# A nanobody against an Emiliania huxleyi glutaredoxin domain

The target was a glutaredoxin domain-containing protein from Emiliania huxleyi.

Target sequence: DSEIDVLRKNRIAQMKARAQLRSAWLAKGHGVYAALSGEGALLSELPKHERAVVLFGSRGAPSHLTEALHLHLRQLSVVHVETYFAHLDAEEAPLISSMVELAELPTLLLCEGGRVTGQLAGVDRTFTTEGVAYELGQRGLVH

Starting nanobody, numbered sequentially along the chain: EVQLVESGGGLVQAGGSLRLSCVASGIIVRLNFMAWYRQPPGNERDWVATIYKEMTDYADSVKGRFTVSRDNAKNTLYLQMNSLEPEDTATYYCWDFQRSIWGQGTLVTVSS

Here is the predicted structure of the unmutated complex.
Amino acid sequence: DSEIDVLRKNRIAQMKARAQLRSAWLAKGHGVYAALSGEGALLSELPKHERAVVLFGSRGAPSHLTEALHLHLRQLSVVHVETYFAHLDAEEAPLISSMVELAELPTLLLCEGGRVTGQLAGVDRTFTTEGVAYELGQRGLVH
Amino acid sequence: EVQLVESGGGLVQAGGSLRLSCVASGIIVRLNFMAWYRQPPGNERDWVATIYKEMTDYADSVKGRFTVSRDNAKNTLYLQMNSLEPEDTATYYCWDFQRSIWGQGTLVTVSS
Repeated sequence: DSEIDVLRKNRIAQMKARAQLRSAWLAKGHGVYAALSGEGALLSELPKHERAVVLFGSRGAPSHLTEALHLHLRQLSVVHVETYFAHLDAEEAPLISSMVELAELPTLLLCEGGRVTGQLAGVDRTFTTEGVAYELGQRGLVH
Repeated sequence: EVQLVESGGGLVQAGGSLRLSCVASGIIVRLNFMAWYRQPPGNERDWVATIYKEMTDYADSVKGRFTVSRDNAKNTLYLQMNSLEPEDTATYYCWDFQRSIWGQGTLVTVSS
């Protein structure tokens, strides 16, 4: 009885803590797939988020791959609220683009603790949304 | 462990100037990727200026009035603020992108 009461209280406390985390992430603007207006917007957001994934596309060369990645990231943003998802065109972010080696667009910029920590290139149209999530999870960007 | 300490804030009349400093503690500190942010009273912290190597970029609201620079021999990042406006009133923070650390902030108040 008292052991069962302790286990029940621990379960309730865990549920409350999870709800508080989710609420905090949503308050930071997670849960949506943000269209960033430019490098200034990206630089304003980066330090706010423990984890961020930013799709860098190209204004002058739209592609079916970019469209597929938008769809994947939009779906992931609703499910993985622990992570900030956004996109912008590389032409709008010259300072960040010069810092990373962008061999080909589109690419996913991986950000942790306000830093760009890597890129996920080579995702093609055959990846499912779950496949993208798996790759991000292997790199610590989603849970 | 590296710490960032901002200074140079204070009360200034509109149209005036201030120079903020951000001193990094540590034996060998390269300030390669640094930025200034500001938090107006009651508002979120927002980006002001960034320096990466020899490149700089500025928020539209401060372009032409603010200049970010750095002196690696002194482990110091600067923000020269000219033609100050009441809208520039905020606590100013330096940010080190490489180490993901903030300074403590320095308050700038611009009076009409």

The structures here were generated by a model, and the effects on binding were predicted from them rather than measured.

## The CDR2 and CDR3 side chains

The short version for Tyr52Met/Trp95Phe: worse predicted binding than the starting design. In CDR2, methionine still lay against the target's Met99, as tyrosine had. In CDR3, phenylalanine kept tryptophan's contact with target Gly114 but no longer reached Pro47. The smaller ring may have covered too little surface, though either substitution could have been responsible.

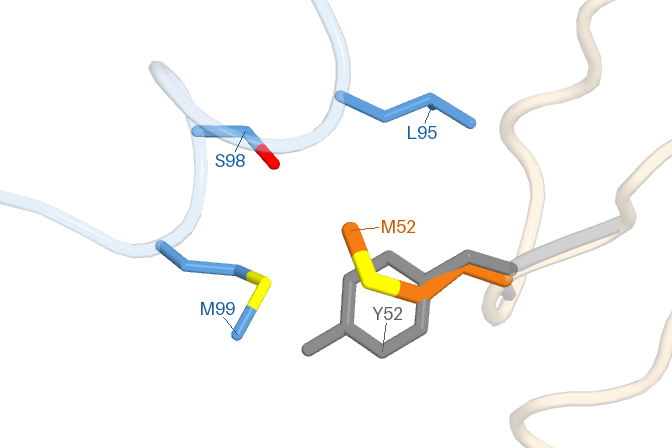
Tyr52Met near target Leu95, Ser98 and Met99, with the old side chain in gray, the new one in orange and target residues in blue. Only one of the repeated predictions is pictured each time, with dashes for its possible hydrogen bonds; some don't hold up in repeat predictions, and the text doesn't count them.

Given Trp95Asp/Gln98Trp, the model expected greatly diminished binding. Trp95 had rested on the target's Pro47 and Gly114, while Gln98 had hydrogen-bonded through its backbone to target Arg115. The variant could not be placed reliably. Putting a charge on a nonpolar patch was a plausible cause, but so was the added bulk at position 98.

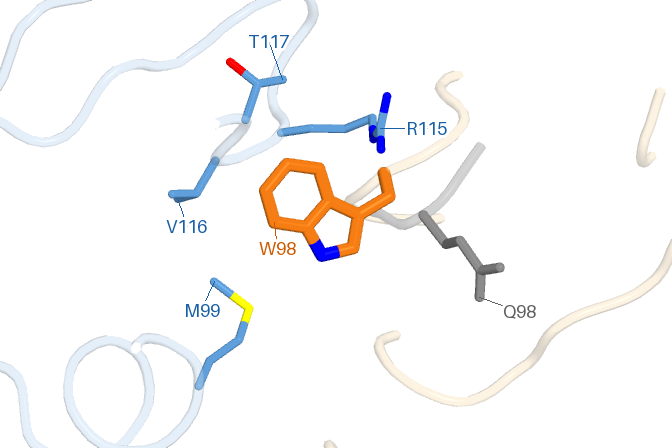
Gln98Trp, laid onto the earlier design's pose, with target Met99, Arg115, Val116 and Thr117.

Under Met55Asp, predicted affinity fell sharply. The CDR2 methionine had leaned on the target's helical residues Leu95 and Ser98, and with aspartate the model found no convincing arrangement. A short, charged side chain probably made a poor partner for leucine.

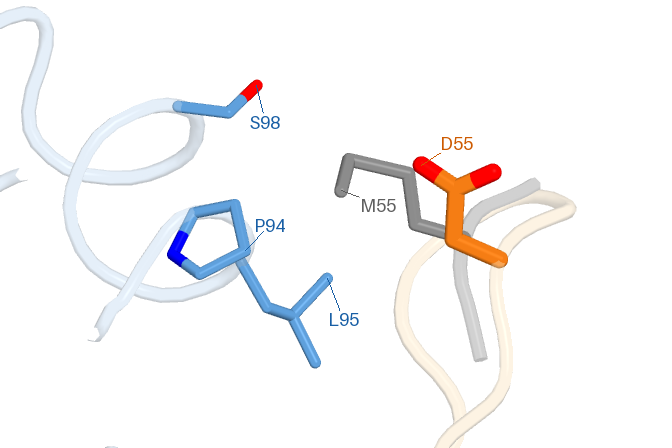
Met55Asp with target Pro94, Leu95 and Ser98.

The computed consequence of Thr56Ile/Phe97Trp was weakened binding. Thr56 in CDR2 had only grazed the target's Leu95, and isoleucine made no consistent contact. In CDR3, tryptophan kept phenylalanine's contact with target Leu43 and added Leu46 and Pro47. Touching more of the target did not make a better design, and the contacts left the loss unexplained.

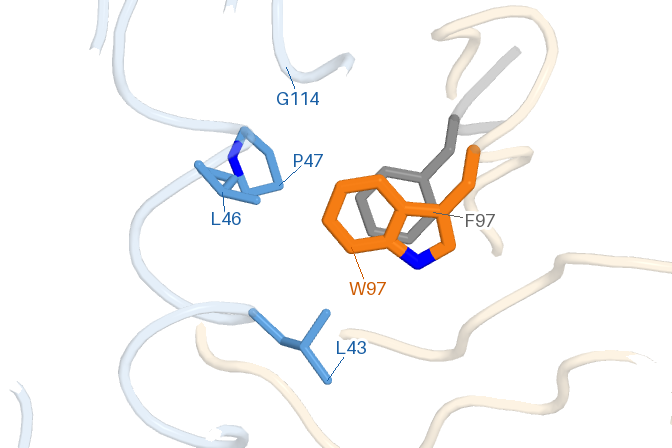
Phe97Trp with target Leu43, Leu46, Pro47 and Gly114.

Per the model, binding after Gln98Leu moved far below that of the incumbent, still the starting design. Glutamine's backbone had bonded to the target's Arg115, whereas the leucine variant had no dependable placement. Leucine offers the same backbone groups, so the effect may have been indirect, through the shape of CDR3.

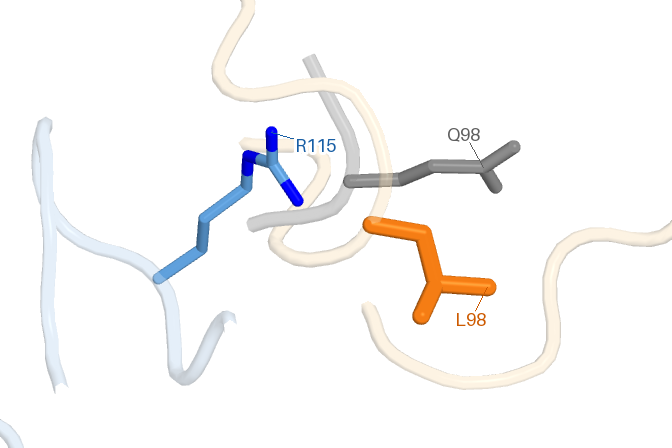
Gln98Leu with target Arg115.

The Tyr52Arg variant was dropped, with much worse predicted binding. Tyrosine had covered the target's Met99, and arginine left the model unsure how the proteins met. A flexible, charged side chain was probably a poor replacement for an aromatic ring on this nonpolar surface.

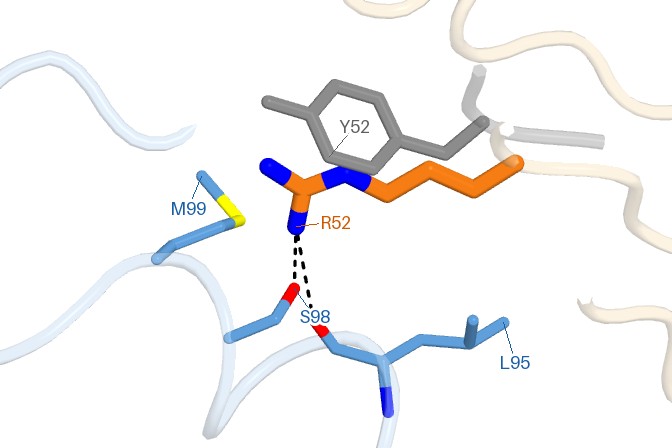
Tyr52Arg with target Leu95, Ser98 and Met99.

The short version for Phe97Thr: the model predicted weaker binding. Phenylalanine had touched the target's Leu43, while threonine lay against Arg115 instead. The binder's Ser100 gained a hydrogen bond to that arginine, but its Trp95 lost contact with target Pro47. The new polar contact apparently did not repay the lost nonpolar ones.

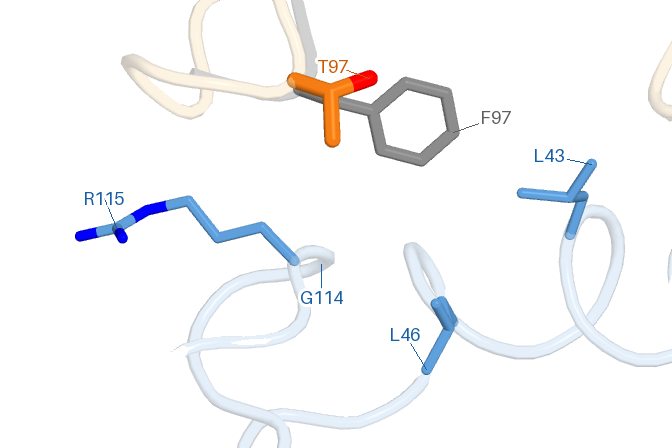
Phe97Thr with target Leu43, Leu46, Gly114 and Arg115.

Given Ser100Asn, the model expected severely reduced binding. This CDR3 serine had hydrogen-bonded to the backbone of the target's Gly113 and nestled against Arg115. With asparagine, no trustworthy complex emerged. It can also form hydrogen bonds, so its extra size may have been the problem beside the target's loop.

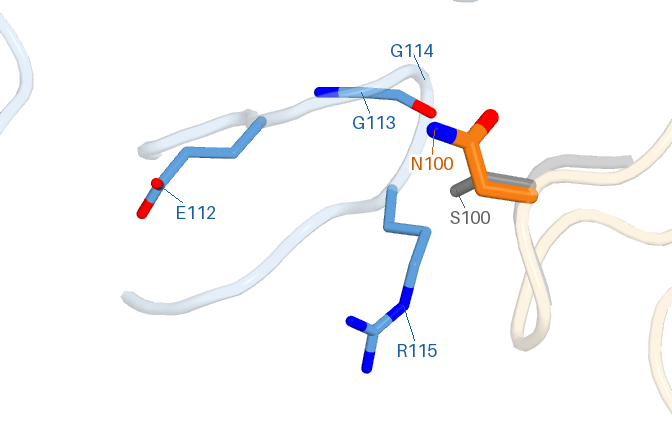
Ser100Asn, laid onto the earlier design's pose, with target Glu112, Gly113, Gly114 and Arg115.

## Around the target's Glu39 and Arg115

Under Asp57Ser, predicted affinity went up, and this variant became the incumbent. The CDR2 aspartate had sat close to the target's Glu39, pairing like charges. Serine hydrogen-bonded to that glutamate instead, so relief of repulsion was a likely reason for the gain. Elsewhere, the binder's Phe97 added contact with target Leu46, and its Ser100 bonded to target Arg115.

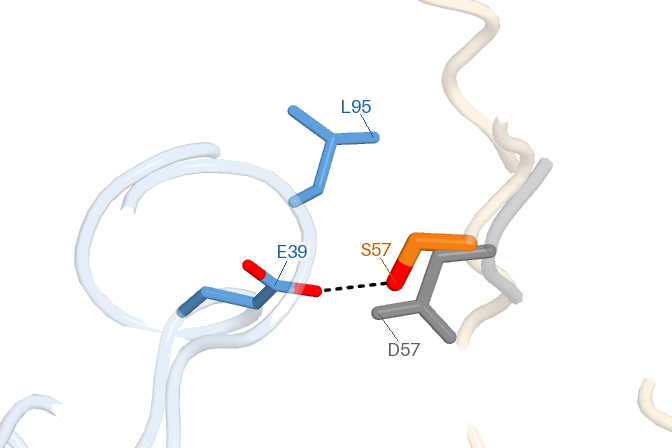
Asp57Ser with target Glu39 and Leu95.

The modelled consequence of Gln98Leu, now alongside Ser57, was greatly weakened binding. The backbone hydrogen bond to the target's Arg115 disappeared, and leucine only brushed that residue. This fitted the idea that the side chain influenced how CDR3 presented its backbone.

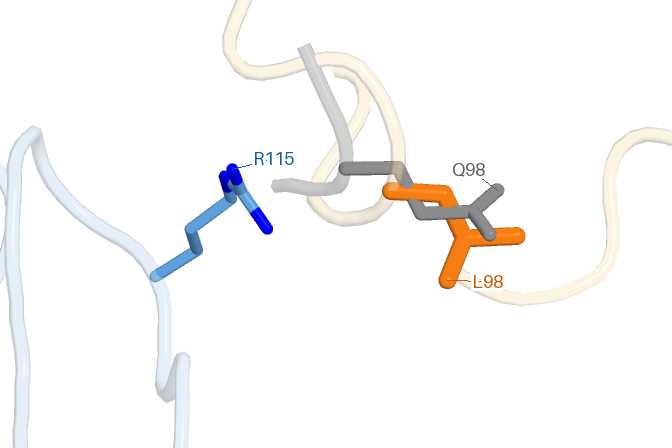
Gln98Leu with target Arg115.

Per the model, binding after Phe97Asn/Ser100Ala moved neither clearly up nor down, and the incumbent stayed. Asn97 traded the target's Leu43 and Leu46 for Arg115. Ala100 remained against Arg115 but lacked serine's hydrogen bonds to it and to Gly113. The binder's Trp95 also exchanged target Pro47 for Arg115, and its Tyr37 stopped resting on target Leu43.

The contacts did not explain why these losses were tolerated. Still, the result suggested that the hydroxyl at position 100 was dispensable in this combination.

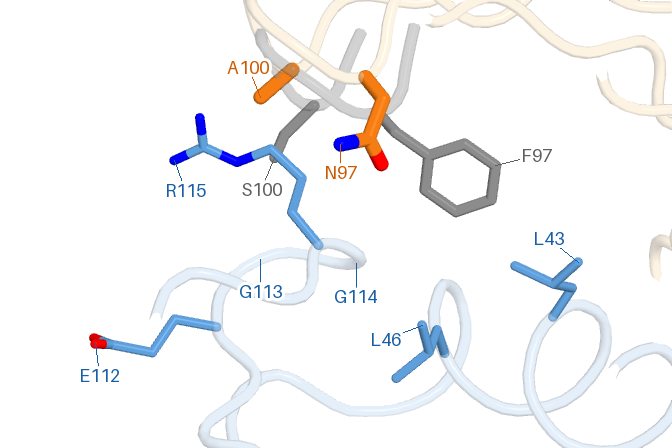
Ser100Ala and Phe97Asn with target Leu43, Leu46, Glu112, Gly113, Gly114 and Arg115.

## Along the target helix from Pro94 to Met99

The Phe33Leu variant was set aside, as it was predicted to bind worse. In CDR1, leucine kept phenylalanine's contact with the target's Met99. However, the binder's Tyr37 no longer lay against target Leu43, Ser57 lost its bond to target Glu39, and Gln98 lost its backbone bond to target Arg115. Such scattered losses suggested that the ring helped seat the whole nanobody.

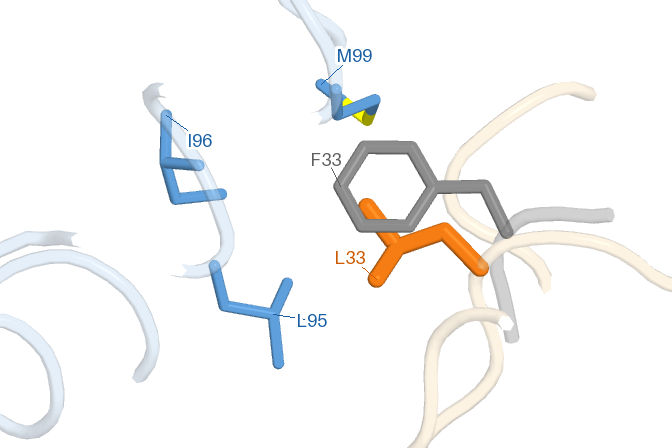
Phe33Leu with target Leu95, Ile96 and Met99.

The short version for Met55Lys: poorer predicted binding. In the incumbent, methionine lay against the target's Pro94 and Leu95, but lysine gave up both for Ser98. With either charge now having fared badly here, the site appeared to prefer a nonpolar side chain.

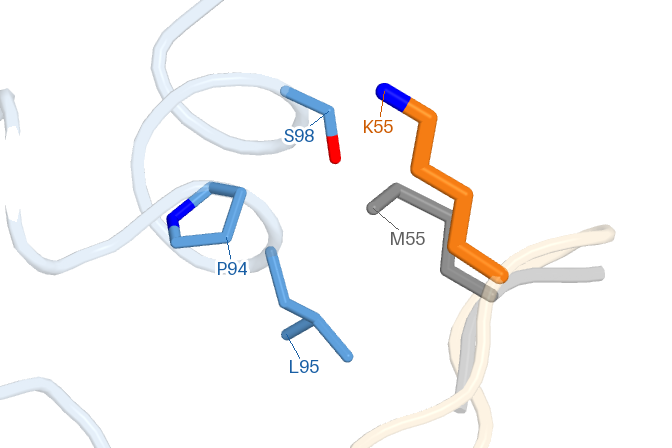
Met55Lys with target Pro94, Leu95 and Ser98.

## CDR3 and its partners in CDR1 and CDR2

Given Tyr52Glu/Ser100Gln, the model expected far weaker binding. Tyr52 had covered the target's Leu95 and Met99, and Ser100 had bonded to its Gly113 and Arg115. The variant's position on the target was uncertain. Both substitutions echoed earlier setbacks, a charge at 52 and a larger residue at 100, so neither could be singled out.

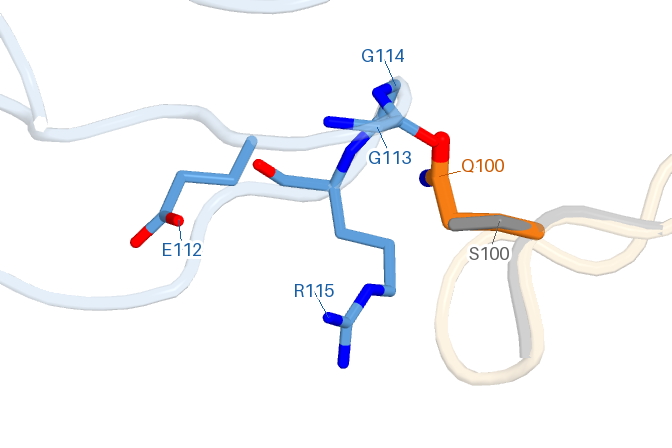
Ser100Gln, laid onto the earlier design's pose, with target Glu112, Gly113, Gly114 and Arg115.

Under Leu31Lys/Phe97Leu, predicted affinity rose sharply, and the pair joined Ser57 in a new incumbent. Position 31, in CDR1, made no lasting target contact before or after. Position 97 changed partners: phenylalanine had touched the target's Leu43 and Leu46, whereas leucine settled against Met99 and Val116 and formed a backbone-to-backbone hydrogen bond with Val116. The binder's Phe33 also spread onto target Leu43, Ile96 and Leu95.

The gain came despite losing the salt bridge from binder Glu44 to target Lys48, the contact of binder Trp47 with target Ser44, and the bond from binder Ser57 to target Glu39. A smaller but still hydrophobic residue at 97 may have let CDR3 meet the target's strand and made room for Phe33. Neither substitution was tested alone, however, so Lys31 may have contributed.

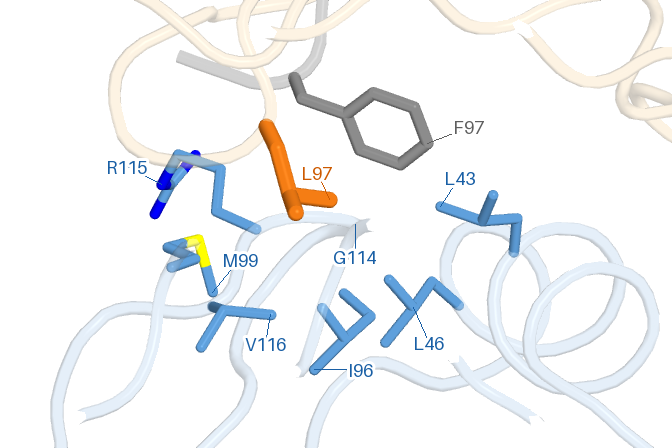
Phe97Leu with target Leu43, Leu46, Ile96, Met99, Gly114, Arg115 and Val116.

The computed consequence of Tyr52Ile/Gln98Leu was much weaker binding. Tyrosine now spanned the target's Leu95, Ser98 and Met99, of which isoleucine kept only Leu95. Gln98 had just skimmed target Met99, Arg115 and Val116, while leucine made firmer contact with Met99. The binder's Trp95 and Ser100 lost their hydrogen bonds to target Gly114 and Arg115, respectively. Reduced helix coverage and a disturbed CDR3 could both have mattered.

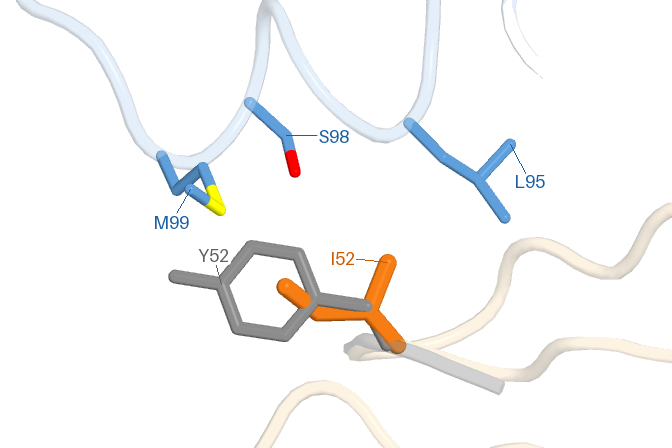
Tyr52Ile with target Leu95, Ser98 and Met99.

Per the model, binding after Tyr52Gly/Ser100Gln moved steeply downward. Glycine gave up tyrosine's broad coverage and scarcely reached the target's Leu95. Gln100 touched target Arg115 but lacked serine's backbone bond to it. The binder's Phe33 gained target Ser98 while losing Leu43 and Ile96, and its Leu97 no longer rested on target Val116. Either substitution might have loosened this hydrophobic cluster.

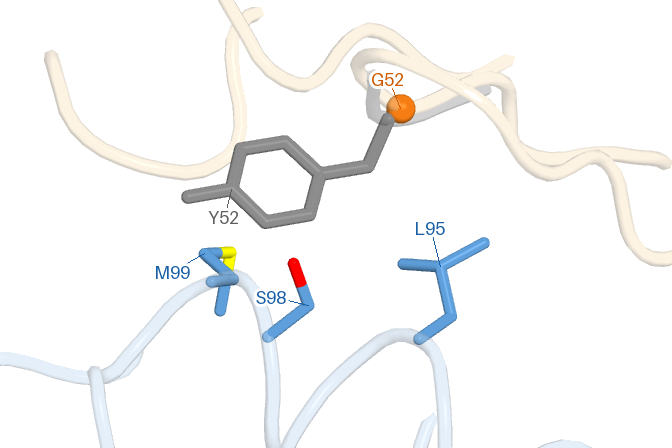
Tyr52Gly with target Leu95, Ser98 and Met99.

## The whole interface

The best design was Leu31Lys/Asp57Ser/Phe97Leu. It had a confidently modelled interface and was predicted to bind far better than the starting nanobody.

Final sequence: EVQLVESGGGLVQAGGSLRLSCVASGIIVRKNFMAWYRQPPGNERDWVATIYKEMTSYADSVKGRFTVSRDNAKNTLYLQMNSLEPEDTATYYCWDLQRSIWGQGTLVTVSS

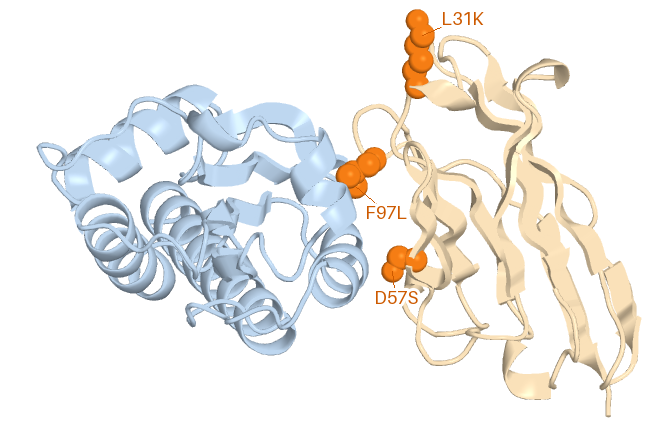
The final complex, with the target in pale blue, the binder in pale orange and side chains that differ from the start as orange spheres.

The predictions favored nonpolar coverage of the target's helices. On the binder, that meant aromatic rings at Phe33 and Tyr52 and an uncharged Met55, together covering the target's Pro94 to Met99 stretch. The framework residues Tyr37, Arg45, Trp47 and Trp102, along with Thr50 in CDR2, covered the target surface around Gly40, Leu43 and Pro47, though none was varied.

At the target's Gly114 to Val116 segment, the predictions favored a CDR3 able to make backbone hydrogen bonds. The best version had Trp95, a medium-sized hydrophobic Leu97 (tested only with Lys31), Gln98 and a small residue at 100. Near target Glu39, neutral serine was preferred at binder position 57, probably more for removing a charge than for adding a bond.

The model's results argued against charges at binder positions 52 and 55, a negative charge at 57, leucine at 33 or 98, threonine alone at 97, and side chains larger than serine at 100. Every variant that replaced Tyr52, Trp95 or Gln98 was predicted to bind worse, although many carried a second substitution.